The target was an HTH cro/C1-type domain-containing protein from Methanosarcinales.

Target sequence: MKPTCEIMVQKVLPAIRAELARSMMTDHGCTQQQVADILGLSRAAVSQYVSAKRGAEVGFSEDTIEEIKRFATQLVNNSSDKVLTEGMCNVCKFVQRSGWLYKNVPGAEYCILCKSDEED

Starting nanobody, numbered sequentially along the chain: QVQLVESGGGLVQAGGSLRLSCTASGRTSSILIMAWFRQAPGKEREFLATVILRSDKTYYMDSVKGRFTISRDKGKNTVYLQMDSLKPEDTAVYYCTALLYGPPLYDYWGQGTQVTVSS

Co-folded model of the target and the binder:
């Protein structure tokens, strides 16, 4: 796995989950159990994301936060494994294309964590 | 569907300048982000600069900040990469990319344009 992909898996994905959990609770009134059910996590993991400072060391731009909030709304309105998987992939693409990753991790290279739908 | 066409690459001496262009055609109203990457021989693709169309915010890799400038023509779905003070280390294939809104988000890449900087 390339170094950038390890960073995405180890740091960025958890930060996305933390922001999703916060948005689902704050903006949509979800309980921690509801967040856990929708995200496919344990309640303990959700509590860790919401209360811990993990992902806070990987701060997102305002544009990225807005995309995560849009994704949280989609999940609350239509929670399914497909919506969750596609949305996580979309946020990962956005993080890399908006330049956020490369500003925060000098020397990082583009990482493909999920297959793009090439023209179909 | 979106097609991206890069142009403006070529051979230039160290210290010189080039301006790359990338024109998007097709379903361009859905474009969220346009960005430039490059790939030098034997290396992975490297991010250079991005513009987020919704906010007009730009971001640059530190290695090119101050030397490269991304800009766009809002009416033509065209982005530019002005490259000044070129160095032999800038030799690479330069790629334009676009991220489009839609479920899912679609990620398009141009075919690339070669930039060669001679010492």

All structures and binding effects described here were computed rather than measured.

The first candidate carried Ile33Lys in CDR1, where the isoleucine had packed against target Phe94, Arg97 and Ser98. With this swap in place, the binder was predicted to underperform its parent, the starting design. No reliable pose emerged; a positive charge was probably ill suited to an aromatic ring and a neighboring arginine.

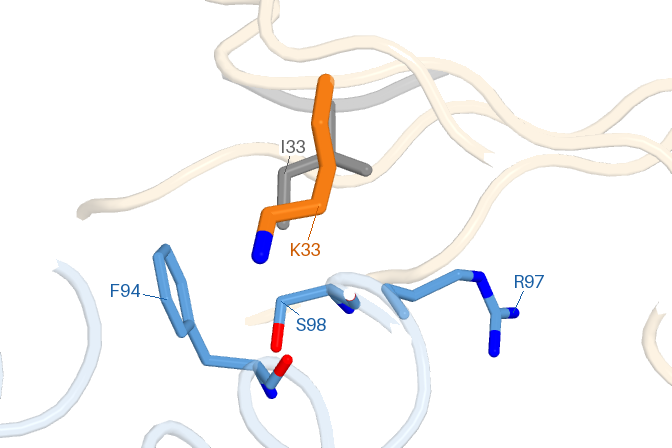
Ile33Lys overlaid on the parent's pose, with the old side chain in gray, the new in orange, and target Phe94, Arg97 and Ser98 in blue. Here and below, any dashes link polar atoms that lie close in one sampled model; the discussion ignores those that don't recur across predictions.

In Ala35Lys/Leu105Ile, the CDR1 alanine had grazed target Arg97, while the CDR3 leucine had packed on target Asn90 and made backbone hydrogen bonds to Asn90 and Lys93. The pair rendered the binder less potent in the prediction. The complex could not be modelled with confidence, and although lysine may have repelled Arg97, either swap could have been responsible.

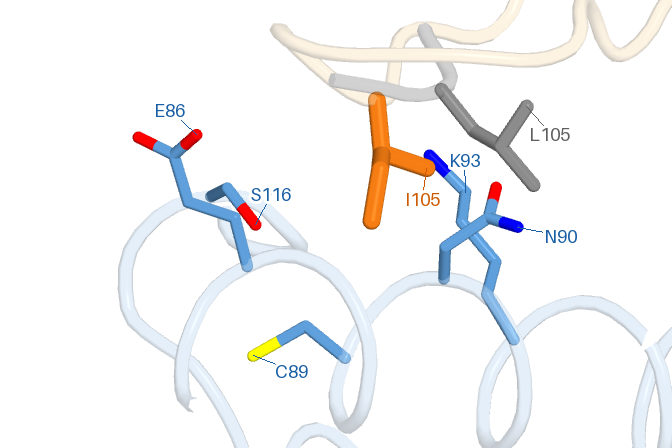
Leu105Ile near target Glu86, Cys89, Asn90 and Lys93.

Ile33Leu/Ile52Pro/Arg54Lys altered Ile33 along with two CDR2 residues: Ile52, which lay against target Asp63 and Ser98, and Arg54, which formed a salt bridge with target Glu67. The combination appeared to impair predicted binding. The pose was again uncertain. Proline might have distorted CDR2, but its effect could not be separated from the two conservative swaps.

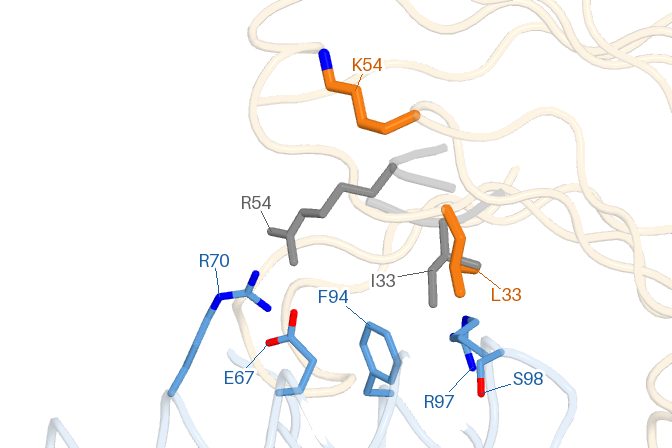
Arg54Lys and Ile33Leu overlaid on the parent's pose near target Glu67, Arg70, Phe94 and Arg97.

Tyr59Phe removed the hydroxyl from a CDR2 ring resting on target Lys103. Relative to the parent, it was predicted to favor complex formation, and the candidate became the new parent. In a shifted pose, the ring packed on target Gly99 and Tyr102 as well as Lys103, and binder Asp107 gained a salt bridge with target Lys93, though binder Lys57 lost one with target Glu62. The less polar ring presumably settled more readily against this patch.

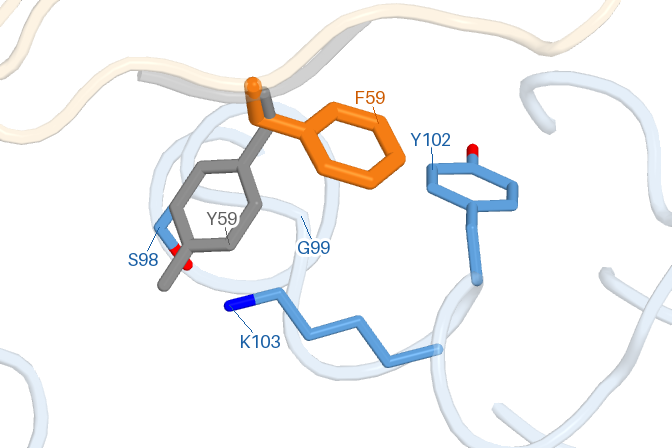
Tyr59Phe near target Gly99, Tyr102 and Lys103, with the old binder overlaid on the new pose.

Ile33Pro/Pro104Lys/Asp107Tyr replaced Ile33 and two CDR3 residues. Pro104 had only brushed target Glu86, whereas Asp107 had formed salt bridges with target Lys93 and Arg97. With these swaps in place, the binder was expected to fall far short of the parent. No dependable pose was found. Losing both the isoleucine's packing and the aspartate's charge was a plausible cause.

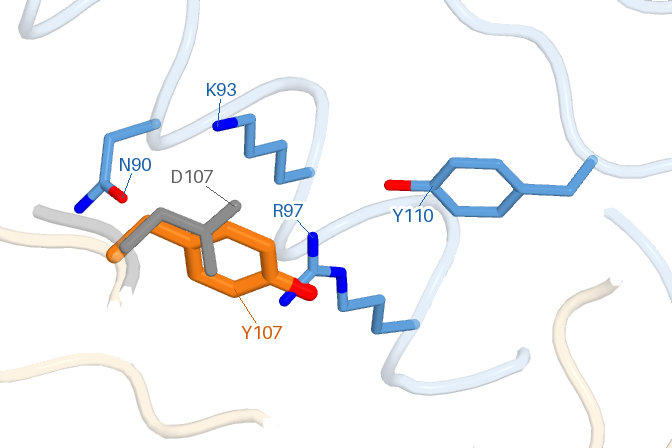
Asp107Tyr overlaid on the parent's pose near target Lys93, Arg97 and Tyr110.

In Ser55Tyr/Tyr101Arg/Tyr106Lys, the CDR2 serine had scarcely reached target Asp63; in CDR3, Tyr101 had packed on target Arg70 and Tyr106 had no steady contact. The swaps rendered the binder more potent in the model and were carried forward. Tyr55 packed on and hydrogen-bonded to Asp63, which also gained a salt bridge with binder Arg54. Arg101 lay against Arg70 despite their like charges, and Lys106 made no lasting contact. The added contacts with Asp63 may have helped, but this candidate isolated no single swap.

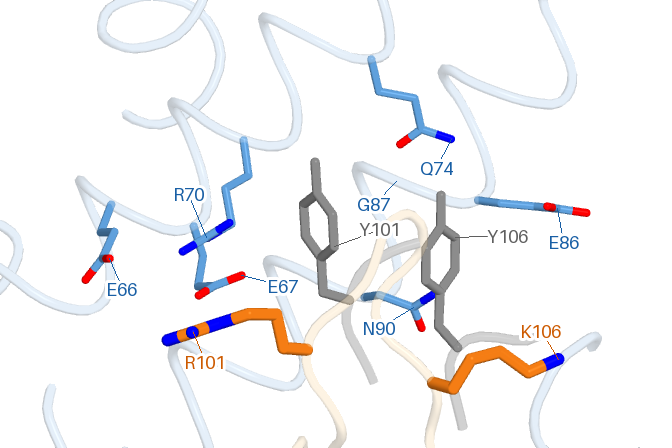
Tyr101Arg and Tyr106Lys with target Glu66, Glu67, Arg70, Glu86 and Asn90.

Asp107Gln neutralized the binder residue that paired with target Lys93 and Arg97. It appeared to impair predicted binding severely. No credible pose remained, suggesting that a polar amide could not stand in for a negative charge between these basic side chains.

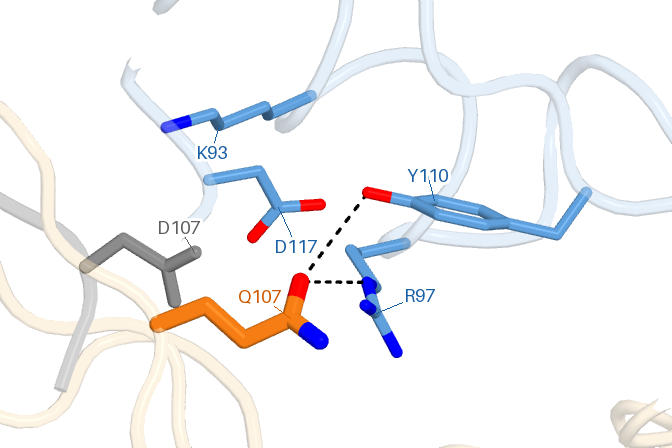
Asp107Gln near target Lys93, Arg97 and Tyr110.

Thr50Tyr enlarged a CDR2 residue that packed on target Arg97 and hydrogen-bonded to its backbone. Relative to the parent, the swap was predicted to disfavor complex formation strongly. The binder could not be placed reliably, probably because the ring was too large for the space and could not reproduce the short hydrogen bond.

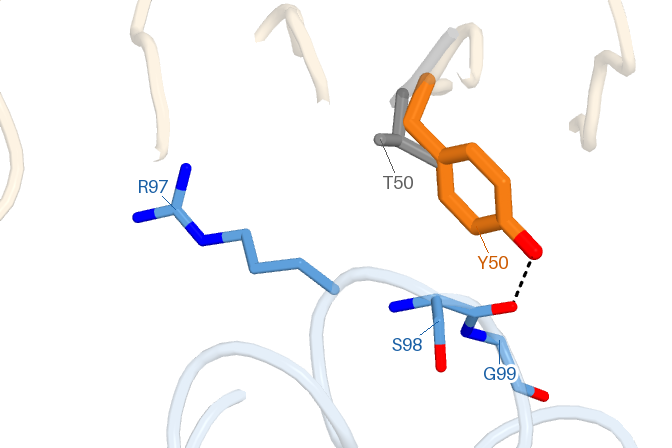
Thr50Tyr beside target Arg97, Ser98 and Gly99.

In Arg54Tyr/Pro103Thr/Leu105Thr, the arginine had formed salt bridges with target Asp63 and Glu66, the CDR3 proline had touched target Gln74, and the leucine had packed on target Asn90, Val91 and Phe94. With these swaps in place, the binder was computed to underperform the parent. The pose shifted: Tyr54 only grazed target Glu67, Thr103 had no steady partner, and Thr105 lay on target Glu86 and Cys89, its backbone bonded to Lys93. Lost salt bridges and reduced packing on Phe94 could both have contributed.

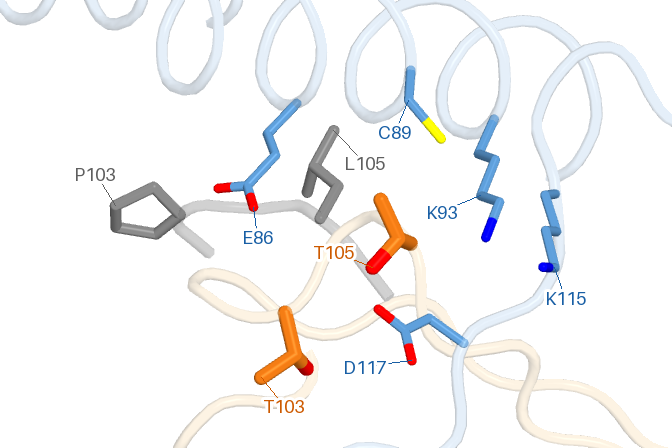
Leu105Thr and Pro103Thr near target Glu86, Cys89 and Lys93, with the old binder overlaid on the new pose.

Tyr55Ser/Leu105Met restored serine where tyrosine had packed on and hydrogen-bonded to target Asp63, and replaced the leucine lying on target Asn90, Val91 and Phe94. The pair rendered the binder more potent by prediction, and this candidate became the parent. In an altered pose, Ser55 kept the hydrogen bond, while Met105 packed on Asn90 and Phe94 and made backbone hydrogen bonds to both Asn90 and target Lys93. Flexible methionine may have seated CDR3 better, although the serine could have shared the credit.

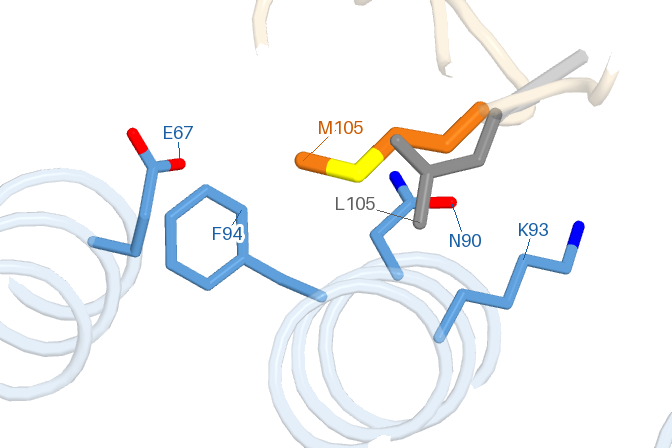
Leu105Met near target Asn90, Lys93 and Phe94, with the old binder overlaid on the new pose.

Arg101Tyr reverted a binder residue that by then formed a salt bridge with target Glu67 while packing on target Arg70. It appeared to weaken modelled binding greatly. The tyrosine hydrogen-bonded to target Gln74 instead. The bridge to Glu67 had apparently outweighed any repulsion from Arg70, which suggested that arginine had contributed when it was first introduced.

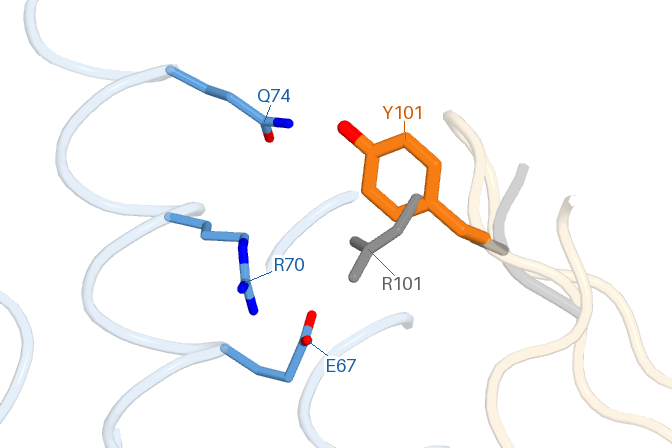
Arg101Tyr with target Glu67, Arg70 and Gln74.

Ile33Ser shortened the binder side chain that covered target Phe94, Arg97 and Ser98. Relative to the parent, it was expected to disfavor complex formation sharply. Serine made only glancing contact with Arg97. Together with the earlier lysine, this implied that the site needed nonpolar bulk.

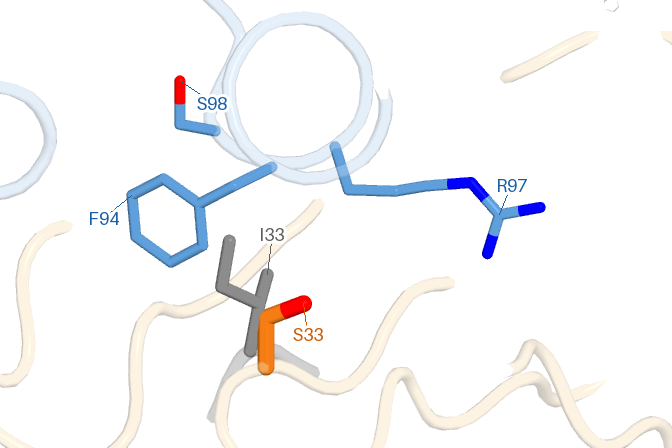
Ile33Ser facing target Phe94, Arg97 and Ser98.

In Leu32Ile/Asp107Leu, the CDR1 leucine had packed on target Phe94, and the aspartate had formed a salt bridge with target Arg97. With both swaps in place, the binder was predicted to bind less well than the parent. Ile32 retained its contact, whereas Leu107 merely packed on Arg97. The missing charge was the likelier cause, consistent with the other replacements of Asp107.

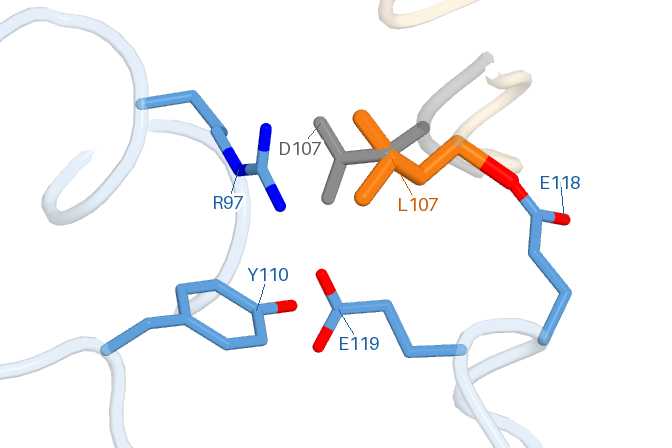
Asp107Leu near target Arg97 and Tyr110.

Pro104Ile changed a CDR3 residue in marginal contact with target Asn90 and Lys93. It left the binder about as potent as before in the model, and the parent was retained. Isoleucine packed on target Glu86 and Ser116, and the backbone of binder Pro103 gained a hydrogen bond to Asn90. Nonpolar contact with these polar residues perhaps offered little.

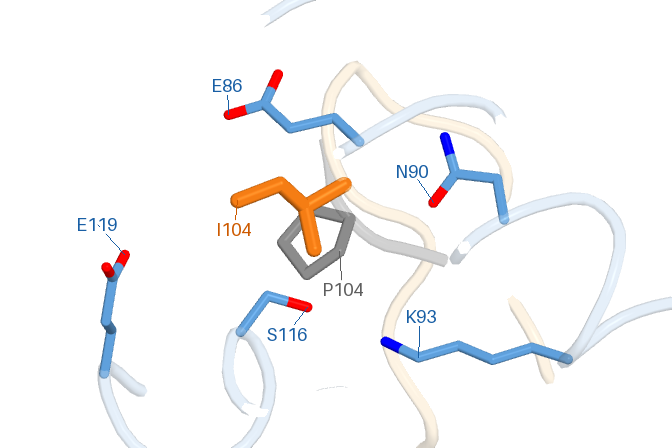
Pro104Ile with target Glu86, Asn90, Lys93 and Ser116.

In Ser55Gly/Gly102Gln, the serine had hydrogen-bonded to target Asp63, and the CDR3 glycine had skimmed target Asn90. The pair appeared to impair computed binding. Gly55 made no steady contact, while Gln102 packed on target Phe71 in a shifted pose that drew binder Ile52 off Asp63. The new packing may not have repaid these losses, or the loop may have needed glycine's flexibility at position 102.

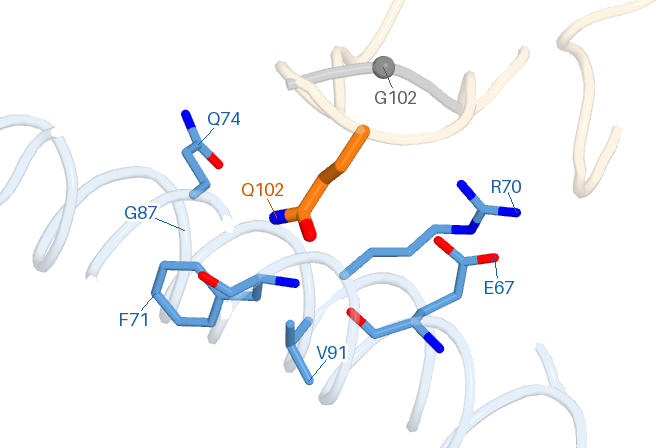
Gly102Gln near target Arg70, Phe71 and Gln74, with the old binder overlaid on the new pose.

Thr50Gly/Leu99Thr/Arg101Tyr replaced the threonine bonded to the backbone of target Arg97, a CDR3 leucine packed on target Lys93, Phe94 and Arg97, and the arginine paired with target Glu67. Relative to the parent, the swaps were predicted to disfavor complex formation. Gly50 and Tyr101 had no stable contacts, and Thr99 only brushed Arg97, so each loss may have mattered. The contacts did not explain why the decline was smaller than with Arg101Tyr alone.

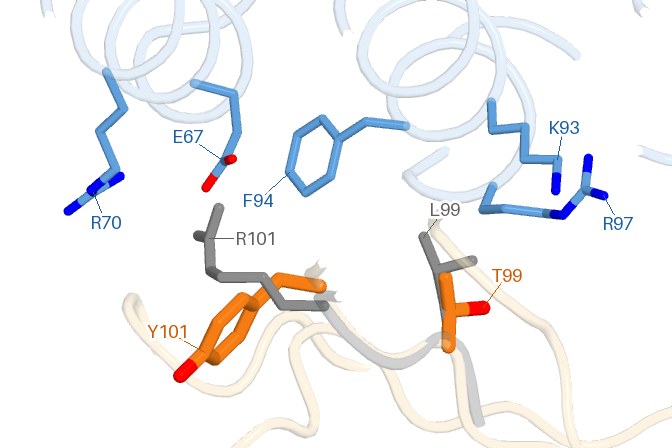
Leu99Thr and Arg101Tyr with target Glu67, Arg70, Lys93, Phe94 and Arg97.

The best design overall therefore remained the parent produced by Tyr55Ser/Leu105Met. It differed from the start by Tyr59Phe/Tyr101Arg/Leu105Met/Tyr106Lys and was predicted to bind far better, with a confidently modelled interface.

Final sequence: QVQLVESGGGLVQAGGSLRLSCTASGRTSSILIMAWFRQAPGKEREFLATVILRSDKTFYMDSVKGRFTISRDKGKNTVYLQMDSLKPEDTAVYYCTALLRGPPMKDYWGQGTQVTVSS

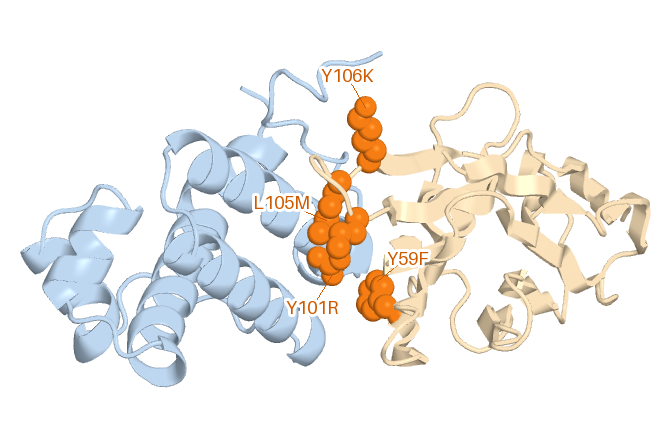
The final complex, with the target in pale blue, the binder in pale orange and the side chains that differ from the start as orange spheres.

The predictions favored a binder centered on the target helix bearing Lys93, Phe94, Arg97 and Ser98. That surface called for nonpolar bulk at binder position 33, supported by Leu32 and Leu99, a small hydrogen-bonding threonine at 50, and an aspartate at 107 to pair with Arg97. The target's acidic Glu62, Asp63, Glu66 and Glu67 were met by binder Arg101, Arg54, Lys57 and Ser55, with the clearest evidence for arginine at 101. Phenylalanine was preferred to tyrosine at binder position 59, against target Gly99, Tyr102 and Lys103, and methionine suited position 105, against target Asn90 and Phe94, although it was never tested alone. The predictions argued against charged or small polar residues at 33, a large ring at 50, and loss of charge at 101 or 107.